# Shaping a minibinder against Desi1

The binder covers a largely hydrophobic surface of Desi1 from Enterocytozoonidae, formed by helices and loops and edged with charged residues. Every structure and outcome here is a computational prediction, with no binding measurements behind it.

Target sequence: MVVTEKEKSCELSEKKKYTVHLRKYDVSHKMNKEILSKMVGFKVDGIWHTSIEIHETEYFMGNGIEMAVPGTVDRYGILVERTLIGETECSPETLQEFIDDHKDTMWAPETYHLLDHNCNHFTDYLSNFLVQKGIPSDILELSEKVKANPAISQIYTQNMKGFHKFINETRK

Starting binder, 84 residues: QKKKKKGAIALLIEDILFSVLLLMMPGVDEEIKKKYIKFQEKRSKEVAKKNPNNSELQKSFKQVEELFEKILENLEEEEEEEEE

Structure prediction before any mutation:
């Protein structure tokens, strides 16, 4: 019986795997983190932007879901870590379907929120989709610590509203 | 009162934290971010001026002023890279 040869061939055709890297950028690399940490009352190691590198493409949330050639995005400060986080069988075509399902809904440009729904939340979501685990929790820690203090979060919300009004008046 | 004094410092902290987080905000012109951050710095300066005898607040404001300066330097550096 030659079923074994078919099984081996089928297994080989199903074993295409792609490496997945997490890229971490320090958006505020000029900032004195020690002074900031003392002022806010908790340790701030950095303000992070993250992206997923797979299929020789860098995926991140900016003004919606964005794709770039790895290493060509320079508006988020400096790259401080590039870490292999796993492997996936997710093909370029399957990932494109994922993007198309989310780009106009859950991750549309208007859904962006500095504390609740930012670039690192997208990276965390995509990491879970690709390798069944999230990004290191310290990357999301600032958002959580700000939200844990309702007074700070409320004043932050007021500043966001003022900022949006400022944008509208300045653009005319 | 002590709670009122701590409240003023908390306001400075919240303004600078918001300004730092704006560095990651997408879809907004860097010039608009700069103008808003300068507006927030001006507010912090006014709080400090209204409380000249509060040494704790004055010390905190000097630190906040340094942070604002670095945020603005961060934005200006990125702007210069795109000019030529």
């Amino acid at each position: 019986m030659v079923v074994t040869e078919k099984e081996k061939s089928c297994e080989l055709s199903e074993k295409k795997k792609y490496t997945v890297h997490l890229r971490k950028y320090d958006v505020s690399h000029k900032m004195n983190k020690e002074i900031l940490s003392k002022m806010v009352g908790f340790k701030v190691d950095g303000i992070w932007h993250t992206s997923i590198e797979i299929h020789e493409t860098e995926y991140f949330m900016g003004n919606g879901i964005e794709m770039a050639v790895p290493g060509t995005v320079d508006r988020y400060g400096i790259l401080v870590e590039r870490t292999l986080i796993g492997e996936t069988e997710c093909s370029p075509e399957t990932l494109q379907e994922f993007i198309d399902d989310h780009k106009d809904t859950m991750w549309a440009p208007e859904t962006y929120h500095l504390l609740d729904h930012n670039c690192n939340h997208f990276t965390d979501y995509l990491s879970n989709f690709l390798v069944q685990k999230g990004i290191p929790s310290d990357i999301l820690e600032l958002s959580e610590k700000v939200k844990a203090n309702p007074a700070i979060s409320q004043i932050y919300t007021q500043n966001m509203k003022g900022f949006h009004k400022f944008i509208n008046e300045t653009r005319k | 009162q002590k709670k009122k004094k701590k409240g003023a410092i908390a306001l400075l902290i919240e303004d600078i934290l918001f300004s730092v987080l704006l560095l990651m905000m997408p879809g907004v012109d860097e010039e608009i971010k700069k103008k808003y951050i300068k507006f927030q710095e001006k507010r912090s300066k006014e709080v400090a001026k209204k409380n000249p005898n509060n040494s704790e607040l004055q010390k905190s404001f000097k630190q906040v002023e340094e942070l604002f300066e670095k945020i603005l330097e961060n934005l200006e550096e990125e702007e210069e890279e795109e000019e030529e």

Each round modifies the reference, the best design so far. Residues belong to the binder unless marked as the target's.

## Round 1

M24P/L67I/E81A alters loop residue Met24, which touches target Ile47 and Asn118 and makes a backbone hydrogen bond to target Tyr112. Leu67 contacts target Met31, Ile35 and Leu36, and Glu81 lies near target Asp74. Which is predicted to bind more tightly, variant or reference?

The reference. The binder shifts, Pro24 only grazes target Val27, and Ile67 and Ala81 find no steady partners. Lost packing and hydrogen bonding probably outweigh any relief of charge repulsion.

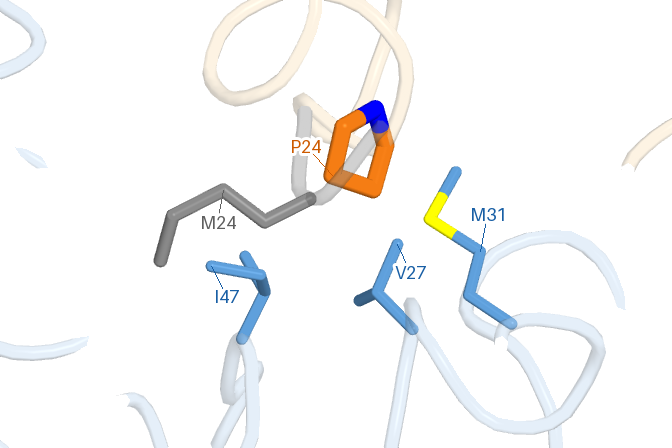
M24P is overlaid with the old side chain gray, the new one orange, and target Val27, Met31 and Ile47 blue. The close-ups each come from a single predicted structure, whose polar contacts are dashed; the text follows the consensus of the predictions, so the two can differ.

## Round 2

Glu14 and Leu22 in helix 1 touch target Ile155 and Phe163 respectively, while loop residue Pro26 meets target Gly62 and Tyr112. Does E14I/L22M/P26L raise predicted binding?

No, it lowers it sharply. No reliable pose emerges, though losing proline's rigidity may unsettle the loop.

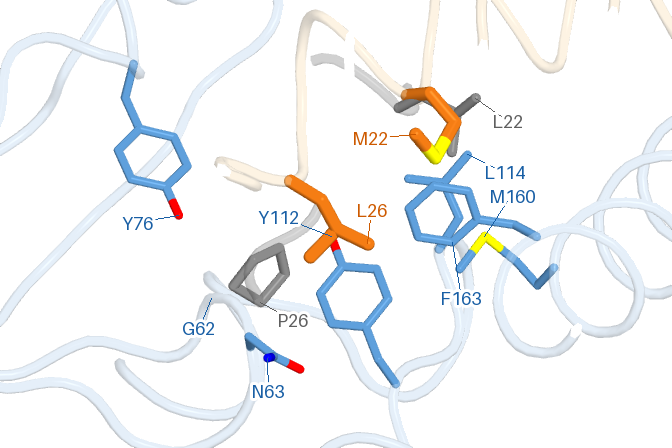
P26L and L22M appear with target Gly62, Tyr112 and Phe163.

## Round 3

E14K/M24F/V28I changes Glu14 beside target Ile155, Met24 against target Ile47 and Asn118, and loop residue Val28 against target Phe163 and Ile167. Is the predicted effect beneficial, detrimental or neutral?

Strongly detrimental. The binder cannot be placed with confidence, so crowding by the larger loop residues is only a guess.

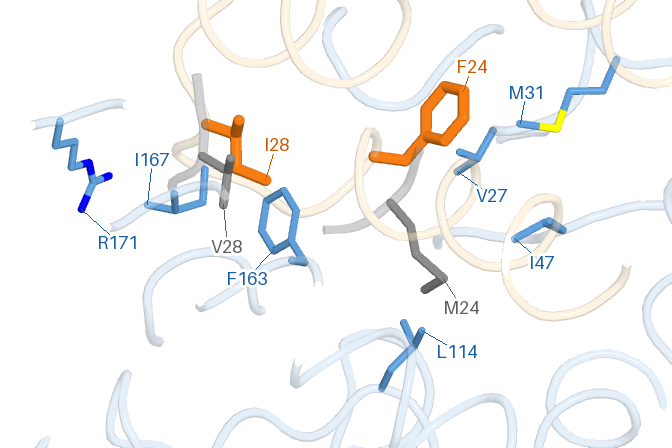
M24F and V28I appear with target Ile47, Phe163 and Ile167.

## Round 4

Phe18 in helix 1 nestles among target Tyr156, Asn159, Met160 and Phe163. Glu14 touches target Ile155, Arg43 grazes target Asn159, and Leu67 covers the patch around target Ile35. True or false: E14Y/F18R/R43P/L67I boosts predicted affinity.

False; it falls steeply, leaving the pose uncertain. A charge in a hydrophobic site and a proline in helix 2 are both plausible causes.

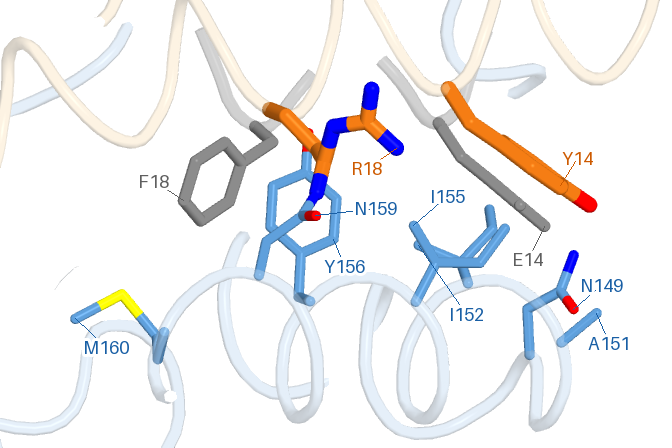
F18R and E14Y appear with target Ile155, Tyr156 and Met160.

## Round 5

Loop residue Met25 rests on target Tyr112 and Leu114. In helix 3, Glu78 skims target Arg75 and Glu81 approaches target Asp74. If I introduce M25R/E78W/E81M, does predicted binding go down?

Yes, considerably. There are no trustworthy new contacts to inspect, but arginine may suit methionine's hydrophobic surroundings poorly.

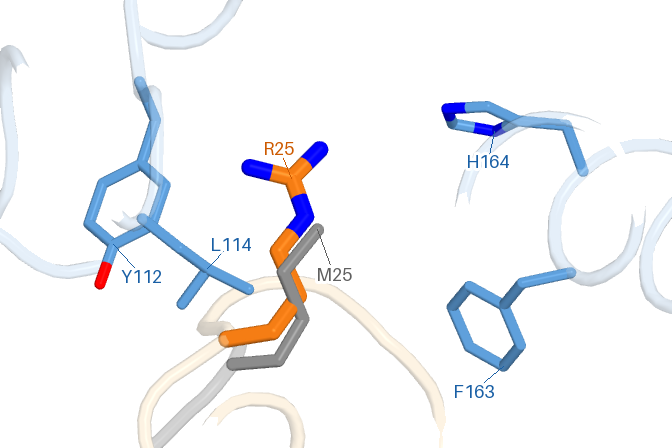
M25R appears with target Tyr112 and Leu114.

## Round 6

L21M/Y36F/N74I changes one residue per helix. Leu21 contacts target Leu142 and Tyr156, Tyr36 contacts target Phe163 and Phe166, and Asn74 brushes the target loop from Val27 to Lys30. Which is predicted to bind more tightly, variant or reference?

The variant, which becomes the reference. Met21 meets target Leu115 and Leu142, Phe36 keeps both aromatic partners, and Ile74 settles against target Ser28, Lys30 and Met31. That added nonpolar packing may help, although no replacement is tested alone.

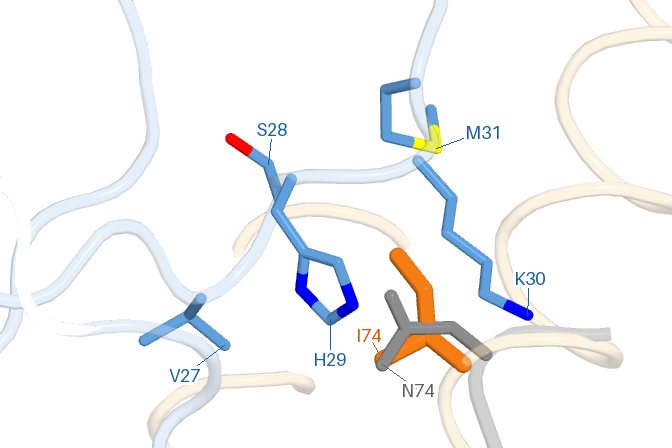
N74I appears with target Ser28, Lys30 and Met31.

## Round 7

Glu14 touches target Ile155, while in helix 3 Gln63 now contacts target Ile35 and Met39, and Glu78 contacts target Arg75. Does E14G/Q63E/E78M raise predicted binding?

It does, and all three carry forward. Glu63 stays against target Ile35 and forms a salt bridge with target Lys38, whereas Gly14 and Met78 make only glancing contact. The charge pair may contribute, offsetting Met25's lost packing against target Tyr112 and Leu114.

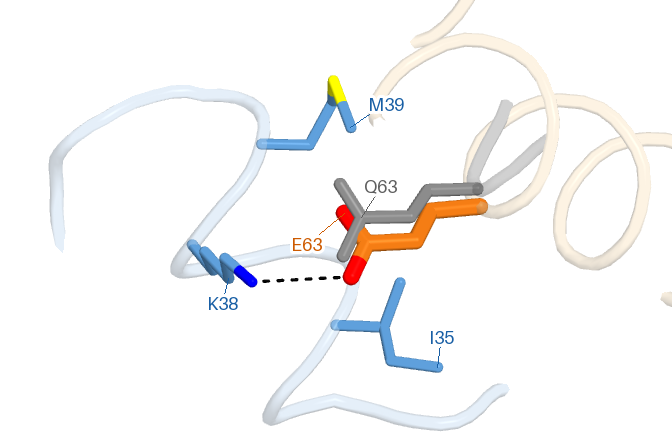
Q63E appears with target Ile35, Lys38 and Met39.

## Round 8

In helix 1, Ile13 contacts target Met39 and Val40, and Leu17 shares the latter. Pro26 meets target Gly62 and Tyr112. Is I13L/L17V/P26V predicted to be beneficial, detrimental or neutral?

Strongly detrimental. Leu13 scarcely reaches target Met39, Val17 moves onto it, and Val26 retains only target Tyr112. The binder shifts and Phe18 loses target Asn159 and Phe163, suggesting that shape matters even among hydrophobic side chains.

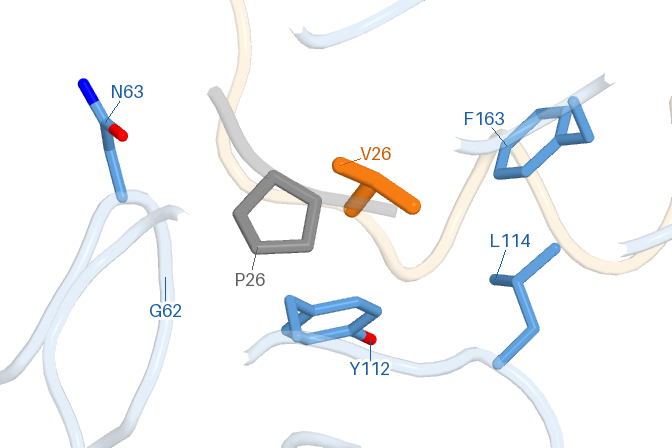
P26V appears with target Gly62 and Tyr112.

## Round 9

Ile16 grazes target Met39, Leu17 touches target Val40, and Lys70 touches target Met31. Met24 contacts target Ile47, Leu114 and Asn118 and hydrogen-bonds to target Tyr112. True or false: I16A/L17G/M24P/K70A boosts predicted affinity.

True, and this variant becomes the reference. Ala16 rests on target Met39, Ala70 on target Met31, and Pro24 on target Val27 and Tyr76. Gly17 makes a backbone hydrogen bond to target Tyr156, perhaps because smaller side chains let helix 1 approach more closely. M24P also features in the loss in round 1, so its value may depend on its companions.

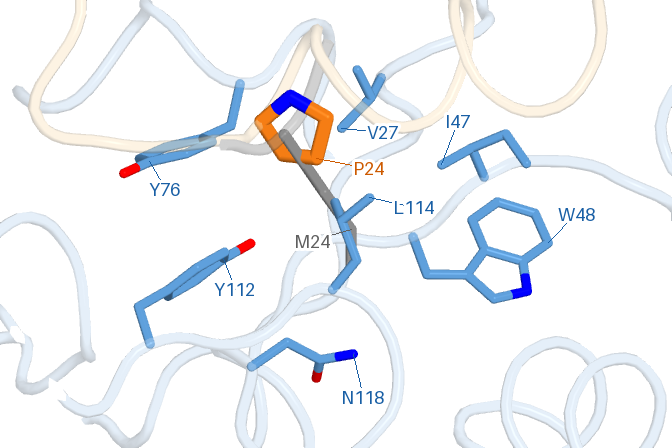
M24P appears with target Val27, Ile47 and Tyr76.

## Round 10

Ile13 touches target Met39, Met25 now contacts target Tyr112, Met160 and Phe163, and Lys62 has no steady target partner. If I introduce I13R/M25H/K62E, does predicted binding go down?

Yes, it drops. Arg13 keeps target Met39 but approaches the positive target Lys38, His25 retains only target Tyr112, and Glu62 remains unengaged. Repulsion and reduced packing could both contribute.

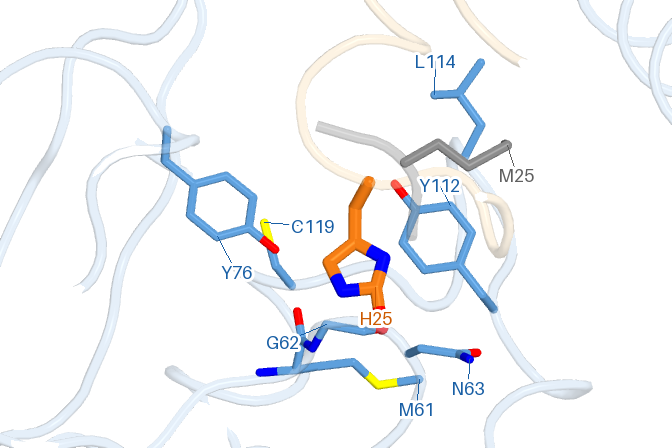
M25H appears with target Tyr112 and Leu114.

## Round 11

A10F/I13R/M25H enlarges Ala10, which skims target Ile155 from helix 1. It also changes Ile13 against target Met39, and Met25 against target Tyr112, Met160 and Phe163. Which is predicted to bind more tightly, variant or reference?

The reference, by far. The variant has no dependable pose, but comparison with round 10 suggests that bulk at position 10 adds a penalty.

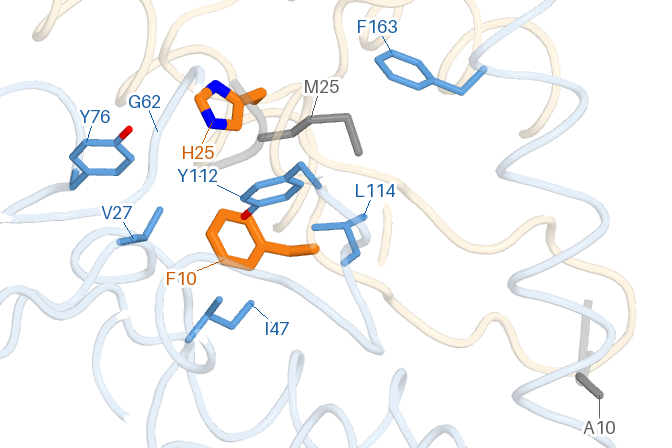
M25H and A10F appear with target Tyr112, Leu114 and Phe163.

## Round 12

Ile13, Leu22 and Ala70 rest against target Met39, Phe163 and Met31 respectively. Does I13K/L22V/A70F raise predicted binding?

No, it lowers it greatly, and the placement is uncertain. Lys13 might repel target Lys38, though the size changes at the other positions could matter as much.

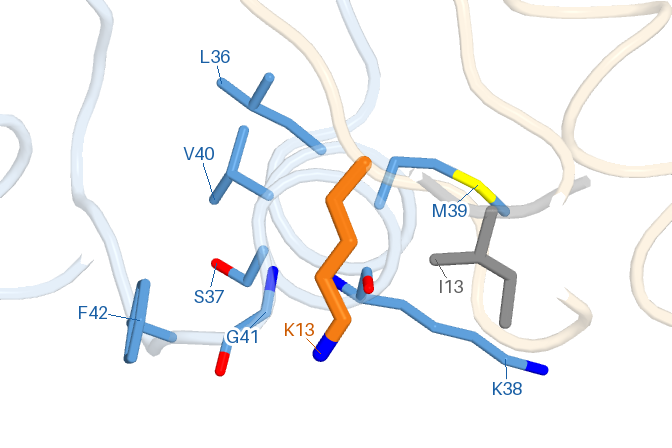
I13K is overlaid on the reference pose with target Lys38, Met39 and Val40.

## Round 13

Ala16 and Leu23 in helix 1 touch target Met39 and Val27 respectively, and Glu66 in helix 3 touches target Ile35. Is A16V/L23V/E66L predicted to be beneficial, detrimental or neutral?

Strongly detrimental. No reliable contacts explain this, but valine branches near the backbone and may destabilize helix 1.

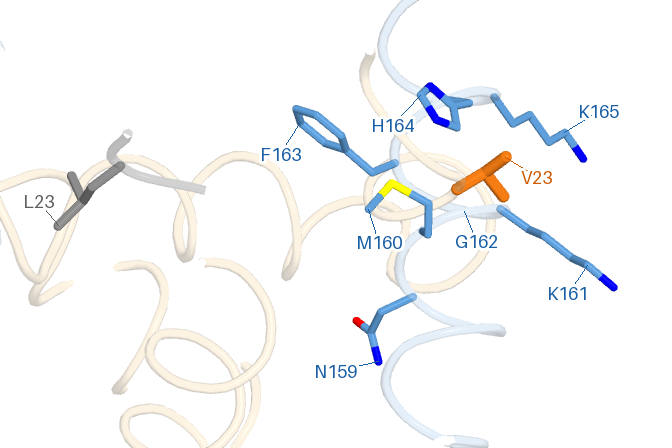
L23V is overlaid on the reference pose with target Asn159, Met160 and Phe163.

## Round 14

Phe18 lies among target Leu114, Tyr156, Asn159, Met160 and Phe163. Val20 meets target Met31, Leu36 and Ile47, and Phe36 meets target Phe163 and Phe166. True or false: F18N/V20I/F36I boosts predicted affinity.

False; it plunges. The pose is unresolved, but removing two aromatic rings plausibly costs substantial packing.

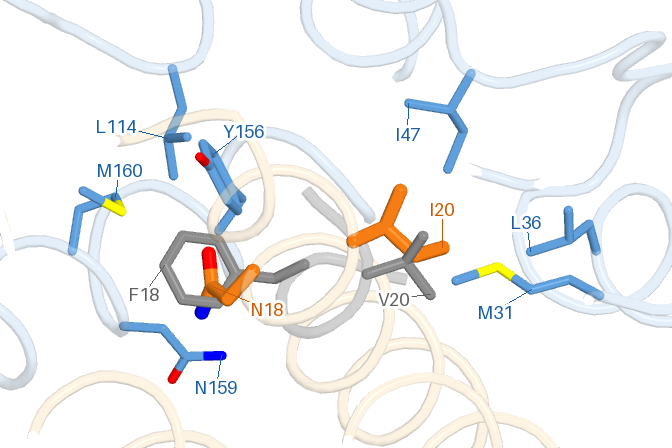
F18N and V20I appear with target Met31, Ile47, Tyr156 and Met160.

## Round 15

Met21 contacts target Leu114, Leu142 and Tyr156, Leu22 touches target Phe163, and Ile32 in helix 2 touches target Arg171. If I introduce M21I/L22K/I32V, does predicted binding go down?

Yes, steeply. Without a credible pose the cause stays open, though Lys22's charge or Ile21's branching could disturb hydrophobic packing.

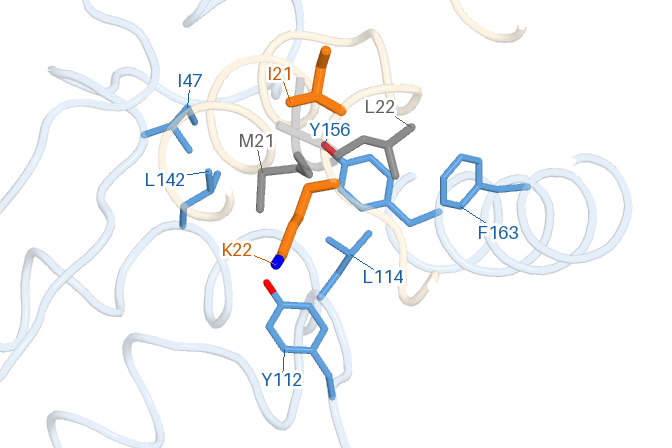
M21I and L22K are overlaid on the reference pose with target Leu142, Tyr156 and Phe163.

## What Desi1 wants from a binder

The best design comes from round 9 and is predicted to be far better than the start. It combines L21M/Y36F/N74I, E14G/Q63E/E78M and I16A/L17G/M24P/K70A.

Final binder: QKKKKKGAIALLIGDAGFSVMLLPMPGVDEEIKKKFIKFQEKRSKEVAKKNPNNSELQKSFKEVEELFEAILEILEEMEEEEEE

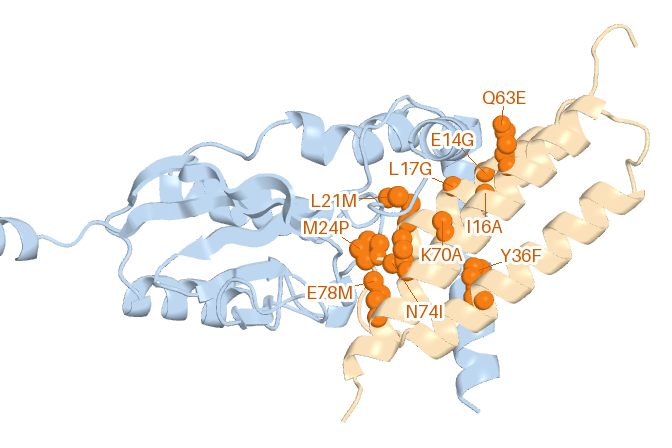
The final complex shows the target in pale blue, the binder in pale orange, and side chains that differ from the start as orange spheres.

The predictions favor a hydrophobic center: aromatic Phe18 and Phe36 around target Phe163, supported by nonpolar Val20, Met21 and Leu22. They favor small residues at 16 and 17 alongside Pro24, with Met25 and Pro26 against target Tyr112. On helix 3, they favor nonpolar Leu67 and Ile74 over target Met31, and acidic Glu63 and Glu77 opposite target Lys38 and Lys30 respectively.

They disfavor positive charge at binder positions 13, 18, 22 and 25, bulky rings at 10 and 70, and loss of Pro26 or the central aromatics. Because replacements always come in groups, each single-position preference remains an inference.